The target is the CRISPR-associated endonuclease Cas2 from a Candidatus Aenigmatarchaeota archaeon.

Target sequence: MEFIMVFDIPREKGSVQRQVSRLLAKTGAKQIQRSVWKSRELQELIDISSFIRKSGGDARILEERFVF

Starting nanobody, numbered sequentially along the chain: EVQLVESGGGLVQPGGSLRLSCAASGFTISGRKLAWFRQAPGKEREFVAESPRPSLAFYGASVVGRFTMSRDDSKNTVYLQMNSLRAEDTAVYYCAAQKEPNSSGDLGYWGQGTLVTVSS

A model of the two together, with the target as the first chain:
């Protein structure tokens, strides 16, 4: 089962962006768009999204489903 | 009795290193978010690092790349390795833990702190 995290990190929070990107890549997540990543590791995405929100950003985690 | 006790603080020269430890008693750290905060005189408390689980840590912008947080859940102990120390790192460092495990709750357990002074 694959999950998609969509996030927005304020421009002045470059450190948050770098930490998030590095961790996502390290855990094997696949980047779809600048702020859209796909991963099977739901708990990792939850932990990262919590850090993003604490830091003044926003994040959502969606379940990937076959539409047709 | 629930207690967090920090140790390892002291006086160090700029560019030096210190390793802080935090021993937890009266509860287990497993399943809880752990954190380090610091407070310099006359300043607001500043986020330093947090670890929701072993092998996962996030850092404040002022310390990322220089500090490393780790935890040993089997020893009920939390660590902060501080490298390339600067004068602005001078502060009282506090260990903190989530009061309710496996929750989104706030940090409810706090230590009394350990003083780190970085001076020539």
């Amino acid at each position: 089962m694959e999950f998609i995290m969509v996030f927005d990190i304020p421009r002045e929070k470059g450190s948050v962006q770098r930490q998030v990107s590095r961790l996502l890549a390290k855990t094997g997540a696949k980047q779809i768009q600048r702020s859209v990543w796909k991963s099977r590791e739901l708990q990792e995405l939850i932990d990262i999204s919590s850090f993003i929100r604490k830091s003044g950003g926003d994040a959502r985690i969606l379940e990937e489903r076959f539409v047709f | 009795e629930v207690q967090l006790v920090e140790s390892g603080g002291g006086l160090v020269q700029p560019g030096g290193s210190l390793r802080l430890s935090c021993a937890a008693s009266g509860f287990t750290i497993s399943g809880r978010k752990l954190a380090w905060f610091r407070q310099a005189p006359g300043k607001e408390r500043e986020f330093v690092a947090e670890s929701p689980r072993p092998s996962l840590a996030f850092y404040g912008a002022s310390v990322v790349g220089r500090f490393t947080m780790s935890r040993d859940d089997s020893k009920n102990t939390v660590y902060l390795q501080m490298n390339s120390l600067r004068a602005e790192d001078t502060a009282v460092y506090y260990c903190a833990a989530q009061k309710e495990p496996n929750s989104s709750g706030d940090l409810g357990y706090w230590g009394q702190g350990t003083l780190v002074t970085v001076s020539s």

All structures and binding effects described here are computed predictions, not experimental findings.

The binder's Phe58, in CDR2, packs against the target's Leu23, Asp47, Ile48 and Phe51. Is p.Phe58Tyr predicted to leave binding intact relative to the reference, meaning the best design so far, here the starting nanobody?

Result: No, it severely impairs predicted binding. The mutant has no reliable docked position. The added hydroxyl probably fits poorly against this largely hydrophobic patch, where it would be costly to bury without a hydrogen-bond partner.

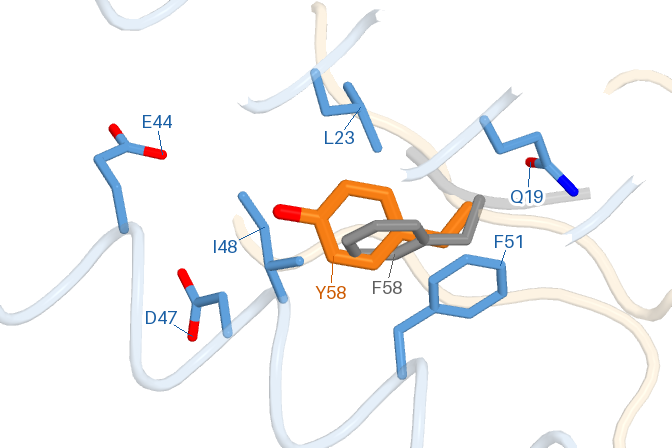
The p.Phe58Tyr edit near target Leu23, Asp47, Ile48 and Phe51, with the old side chain gray, the new one orange and target residues blue. Here and below, any dashes link polar atoms that lie close in one sampled model; the text follows the consensus of the predictions, so the two can differ.

Leu56, in the binder's CDR2, rests on target Leu23 and Asp47. Is the p.Leu56Ile mutant predicted to bind more tightly than the reference?

Result: Yes, more tightly, and it becomes the reference. Ile56 keeps the contact with Leu23 and loses the one with Asp47. Branching closer to the backbone may preserve useful hydrophobic packing while drawing nonpolar atoms away from the carboxylate.

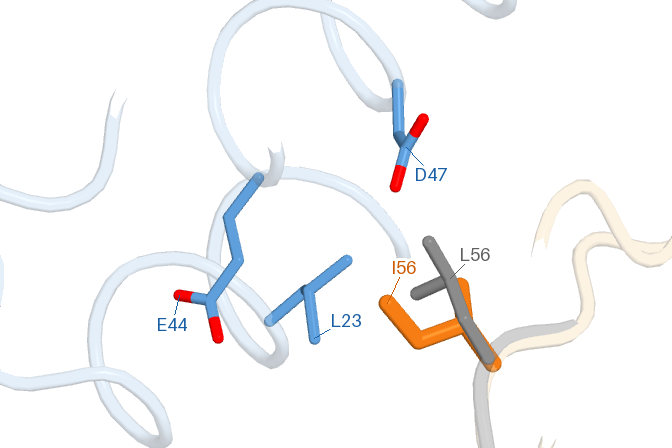
The p.Leu56Ile edit with target Leu23, Glu44 and Asp47.

The binder's Pro52, in CDR2, lies against target Asp47. Is p.Pro52Leu expected to enhance binding?

Result: No, it greatly reduces predicted binding. Leu52 still lies against Asp47, so the contacts do not explain the loss. Proline restrains the backbone, and that restraint may matter in this version of the loop.

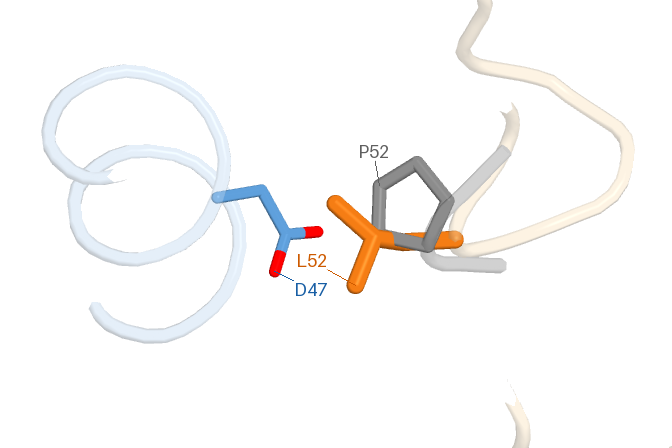
The p.Pro52Leu edit beside target Asp47.

In CDR2, Glu50 packs against target Lys54, Arg53 touches target Gln43 and forms a salt bridge with Asp47, and Tyr59 makes a backbone hydrogen bond to target Gln19. Does p.Glu50Asp/p.Arg53Tyr/p.Tyr59Trp leave modelled binding intact?

Result: No, it badly impairs it, and the complex cannot be modelled with confidence. Aspartate has less reach than glutamate, and tyrosine cannot form a salt bridge. Either could matter, but the edits are not separated here.

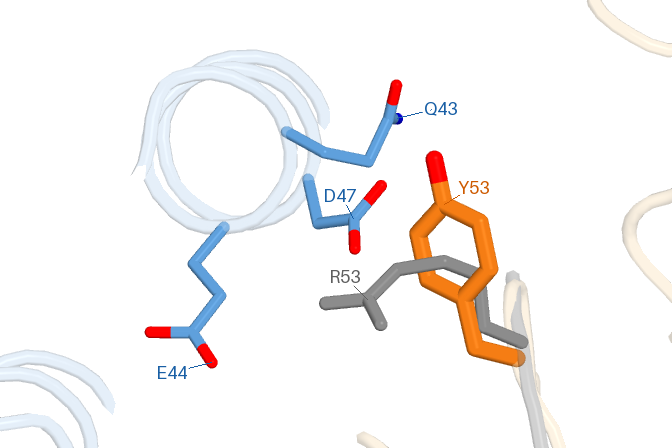
The p.Arg53Tyr edit, with the mutant laid onto the reference's pose, near target Gln43, Glu44 and Asp47.

The binder's Pro52 touches target Asp47, its Phe58 covers target Leu23, Asp47, Ile48 and Phe51, and its Ser104, in CDR3, has no steady contact. Is the p.Pro52Leu/p.Phe58Leu/p.Ser104Tyr mutant predicted to bind more tightly than the reference?

Result: Yes, more tightly, and all three edits are carried forward. Leu52 stays against Asp47, Leu58 keeps to Leu23 and Phe51, and Tyr104 reaches target Leu42, Gln43 and Ile46. The charged pairs also rearrange: binder Arg53 leaves Gln43 and Asp47 for a salt bridge with target Glu44, while Lys33, in CDR1, pairs with Asp47. Binder Glu50 no longer packs against Lys54 but holds it through a salt bridge.

The added CDR3 packing is a plausible contributor, though no single edit can be credited. Since p.Pro52Leu was very harmful alone, its effect may depend on its neighbours or be outweighed by them.

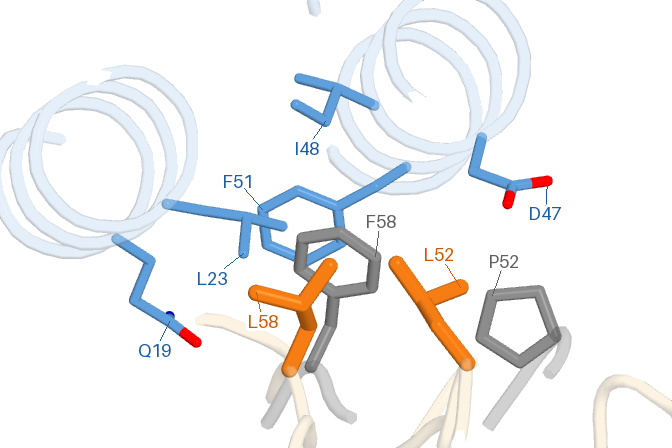
The p.Phe58Leu and p.Pro52Leu edits with target Gln19, Leu23, Asp47, Ile48 and Phe51.

Gln98, in the binder's CDR3, makes no steady contact with the target. Is p.Gln98Gly expected to enhance binding?

Result: No, it reduces predicted binding. Gly98 makes no steady contact either, so any cause is probably indirect. Glycine may loosen the loop that presents Tyr104.

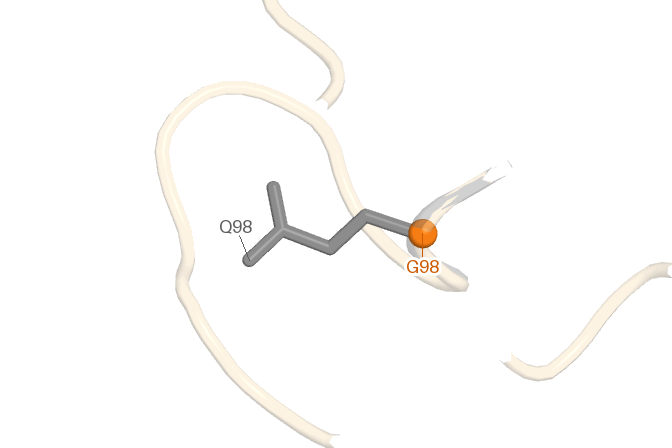
The p.Gln98Gly edit, with no target residue close enough to be drawn.

The binder's Glu50 and Arg53 form salt bridges with target Lys54 and Glu44, respectively, and its Tyr59 backbone bonds to target Gln19. Is p.Glu50Tyr/p.Arg53Lys/p.Tyr59Trp predicted to leave binding intact?

Result: No, the predicted damage is severe, and no dependable binding arrangement emerges. Tyr50 removes the charge facing Lys54, while Lys53 stays positive but offers a different reach and fewer hydrogen bonds than arginine. Disrupted charge pairing is a likely cause, though not an isolated one.

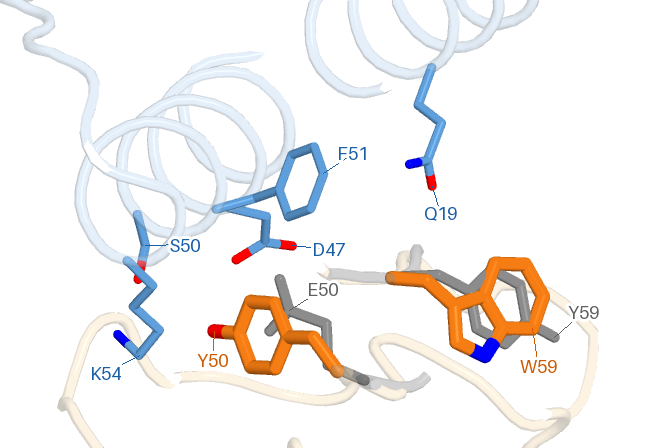
The p.Glu50Tyr and p.Tyr59Trp edits with target Gln19, Asp47, Ser50, Phe51 and Lys54.

Ala57, in the binder's CDR2, only grazes target Gln19. Is the p.Ala57Arg mutant modelled to bind more tightly than the reference?

Result: No, about as tightly, and the reference stays. Arg57 also just grazes Gln19, and binder Ala61 gains a contact with target Lys13 without evident benefit. The long side chain probably points toward solvent.

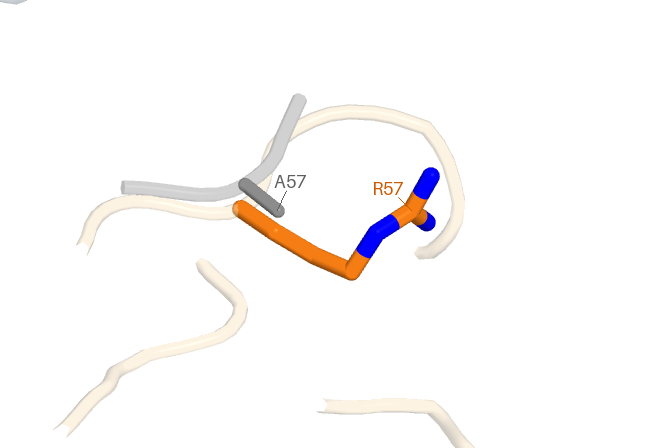
The p.Ala57Arg edit, with no target residue near enough to be shown.

Ser103, in the binder's CDR3, makes a backbone hydrogen bond to target Gln43. Is p.Ser103Asn expected to enhance binding?

Result: No, predicted binding is essentially unaltered, and serine is kept. Asn103 loses the bond and only brushes Gln43, which suggests that this bond contributes little.

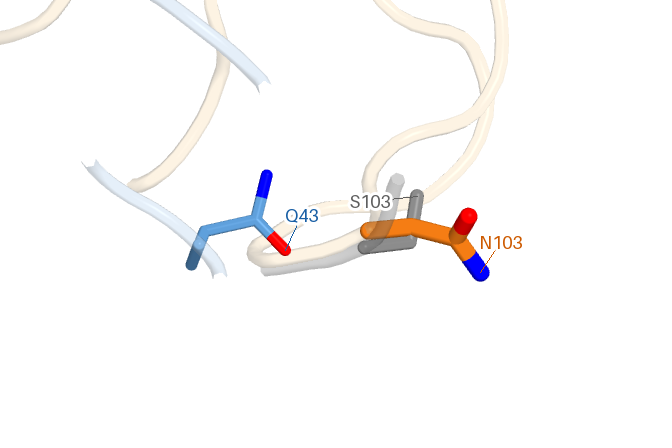
The p.Ser103Asn edit beside target Gln43.

The binder's Glu50 pairs with target Lys54, its Arg53 pairs with target Glu44, and its Tyr104 lies on target Leu42, Gln43 and Ile46. Does p.Glu50Ile/p.Arg53Tyr/p.Tyr104Leu leave modelled binding intact?

Result: No, it impairs it greatly, and the binder's placement becomes uncertain. Uncharged residues cannot maintain the salt bridges, and leucine offers less surface than the tyrosine ring. These losses may add up, but their shares are unknown.

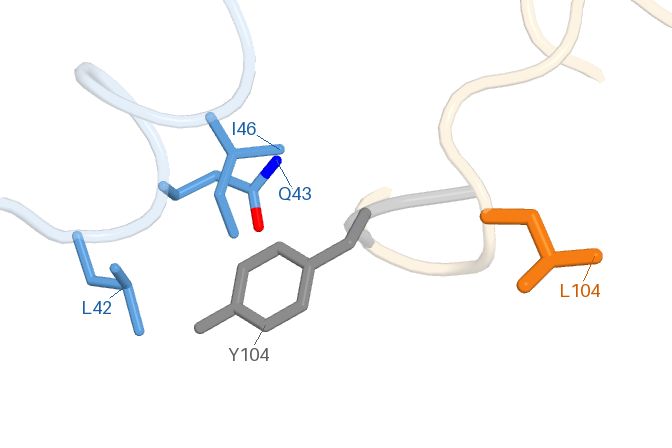
The p.Tyr104Leu edit with target Leu42, Gln43 and Ile46.

The binder's Tyr59 hydrogen-bonds to target Gln19 through its backbone. Is the p.Tyr59Trp mutant predicted to bind more tightly than the reference?

Result: No, about as tightly, so tyrosine stays. Trp59 keeps the bond, as suits an interaction that does not use the side chain. This suggests that the harm in p.Glu50Tyr/p.Arg53Lys/p.Tyr59Trp came mainly from one or both of the other edits.

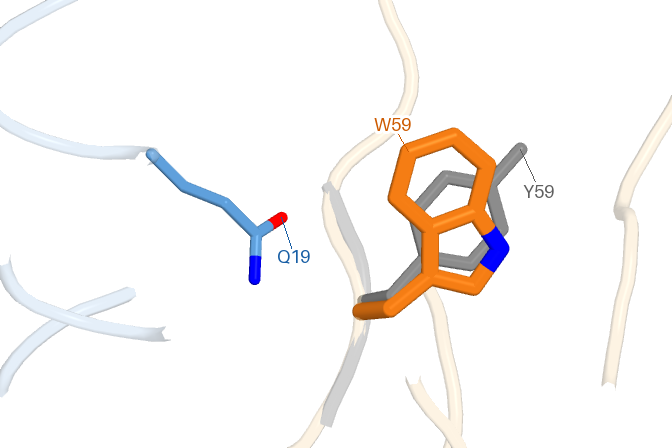
The p.Tyr59Trp edit beside target Gln19.

The binder's Leu58 sits against target Leu23 and Phe51. Is p.Leu58Gly expected to enhance binding?

Result: No, it sharply reduces predicted binding, and no convincing complex is found. Removing the side chain probably leaves the hydrophobic patch uncovered and may also make CDR2 more flexible.

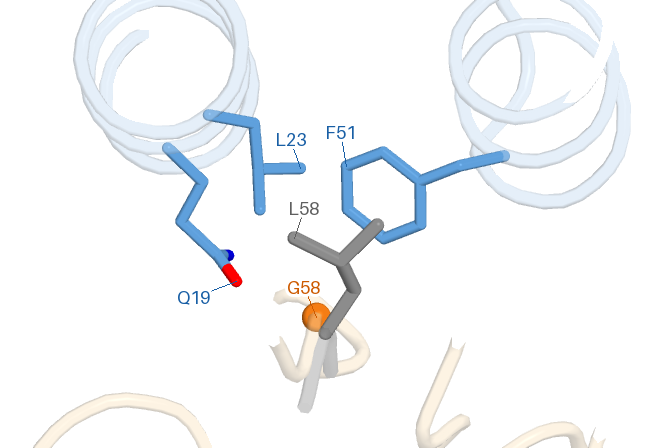
The p.Leu58Gly edit with target Gln19, Leu23 and Phe51.

Leu107, in the binder's CDR3, has no steady contact with the target. Is p.Leu107Tyr predicted to leave binding intact?

Result: Yes, and it greatly improves predicted binding, making this mutant the reference. Tyr107 makes only glancing contact with target Lys54, too little to explain so large a gain. An effect on the shape or surroundings of CDR3 is possible.

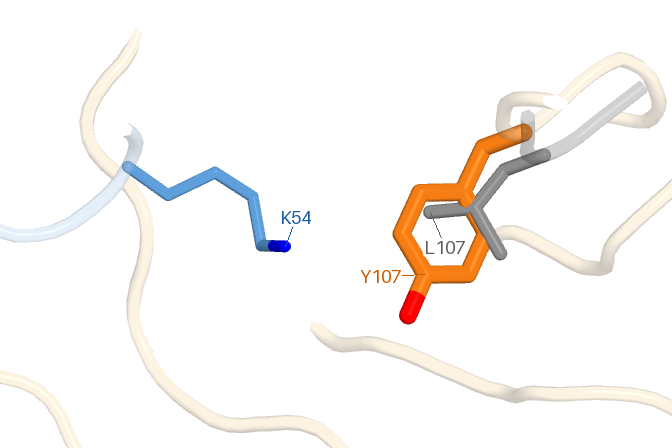
The p.Leu107Tyr edit near target Lys54.

The binder's Glu50 pairs with target Lys54, its Ser55, in CDR2, skims target Lys26, and its Tyr104 now rests on target Gln43 and Ile46. Is the p.Glu50Asp/p.Ser55Tyr/p.Tyr104Trp mutant modelled to bind more tightly than the reference?

Result: No, far less tightly, with no trustworthy docked position. The shorter aspartate may fall short of Lys54, and either larger aromatic residue could crowd the interface. Every mutant that changes Glu50 has fared badly, but each carries other edits too.

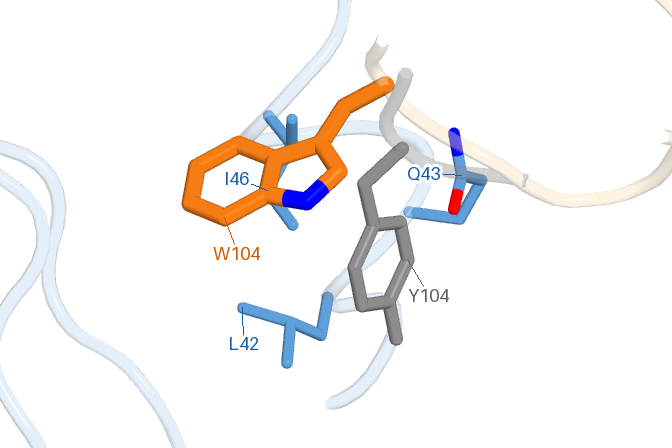
The p.Tyr104Trp edit with target Leu42, Gln43 and Ile46.

The binder's Leu58 still packs against target Leu23 and Phe51. Is p.Leu58Val expected to enhance binding?

Result: No, it greatly reduces predicted binding. Val58 touches the same residues, but binder Ile56 loses its contact with Leu23 and binder Leu52 gains one. The shorter, beta-branched valine probably fills the space poorly and shifts the loop, so hydrophobicity alone seems insufficient here.

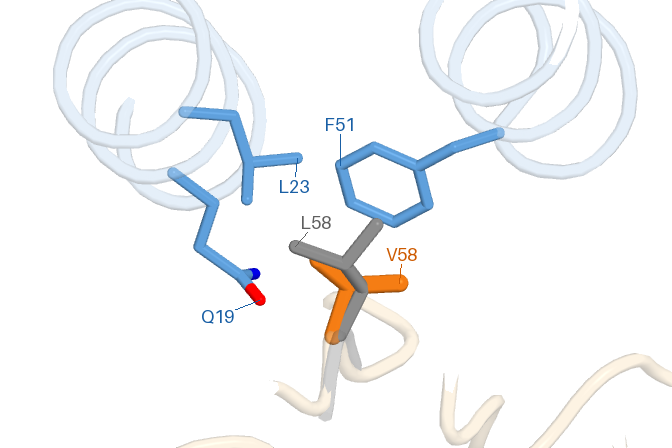
The p.Leu58Val edit with target Gln19, Leu23 and Phe51.

The binder's Lys33 forms a salt bridge with target Asp47, its Tyr59 backbone bonds to target Gln19, and its Tyr104 covers target Gln43 and Ile46. Is p.Lys33Asn/p.Tyr59Ile/p.Tyr104Arg predicted to leave binding intact?

Result: No, it impairs predicted binding. Asn33 offers Asp47 a hydrogen bond in place of the salt bridge, Ile59 keeps the backbone bond, and Arg104 retains only Ile46. Framework Val64 gains a contact with target Ser15. The lost charge pair and reduced CDR3 packing are both plausible causes.

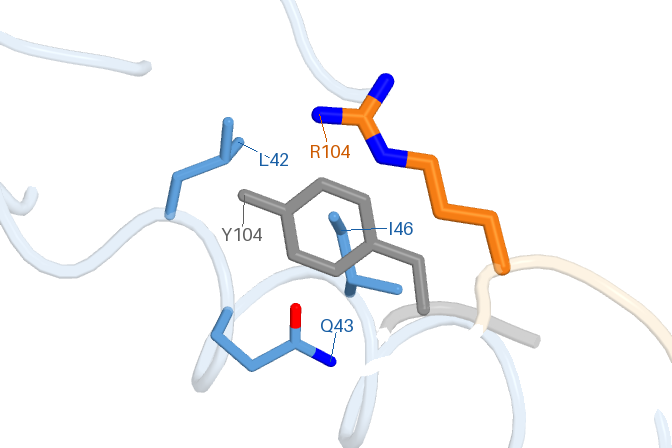
The p.Tyr104Arg edit with target Leu42, Gln43 and Ile46.

The binder's Tyr107 lightly touches target Lys54. Is the p.Tyr107Asp mutant modelled to bind more tightly than the reference?

Result: No, about as tightly, and tyrosine is retained. Asp107 makes no steady contact, binder Ala61 picks up target Lys13, and binder Ser103 loses its bond to Gln43. Since such different residues serve equally well, the earlier gain may owe more to removing leucine than to adding a ring.

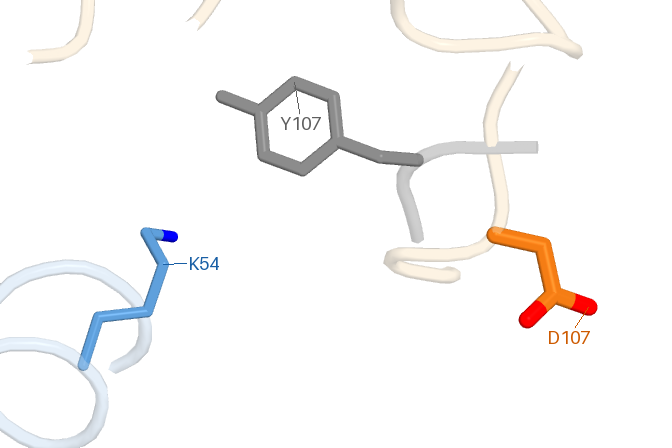
The p.Tyr107Asp edit near target Lys54.

The best design overall carries p.Pro52Leu/p.Leu56Ile/p.Phe58Leu/p.Ser104Tyr/p.Leu107Tyr. It is predicted to bind far better than the starting nanobody, with a confidently modelled interface.

Final sequence: EVQLVESGGGLVQPGGSLRLSCAASGFTISGRKLAWFRQAPGKEREFVAESLRPSIALYGASVVGRFTMSRDDSKNTVYLQMNSLRAEDTAVYYCAAQKEPNSYGDYGYWGQGTLVTVSS

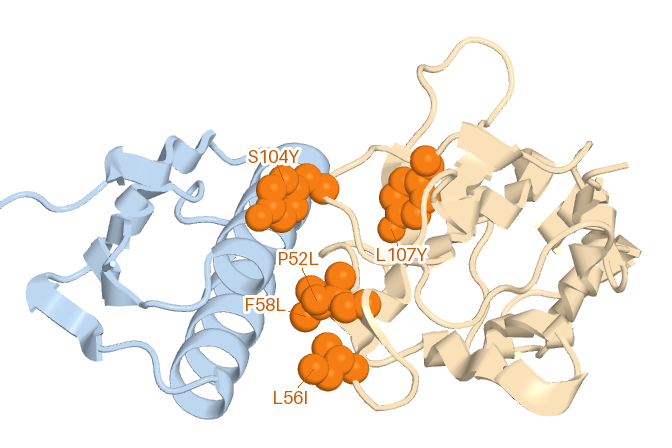
The whole final complex, with the target pale blue, the binder pale orange and the side chains that differ from the start as orange spheres.

On this largely helical face of Cas2, the predictions favor well-fitted hydrophobic packing flanked by complementary charges. Target Leu23 and Phe51 want a nonpolar side chain of suitable shape at binder position 58: leucine or phenylalanine serves, while glycine, valine and tyrosine do poorly. Isoleucine is preferred to leucine at 56. Binder Tyr104 covers target Gln43 and Ile46, while framework Phe47 packs against target Phe51 and Lys54, and framework Phe37 against Lys54.

The favored charges are binder Lys33 facing target Asp47, Glu50 facing Lys54, and Arg53 facing Glu44. Mutants changing these residues or Tyr104 all lose predicted binding, although none tests such an edit alone.

Binder positions 57, 59 and 103 tolerate the single edits tried, with 59 holding target Gln19 through its backbone. At 107, the predictions prefer tyrosine or aspartate to leucine, for reasons the contacts do not reveal. They advise against glycine at 98, and against introducing Leu52 without the edits that accompany it at 58 and 104.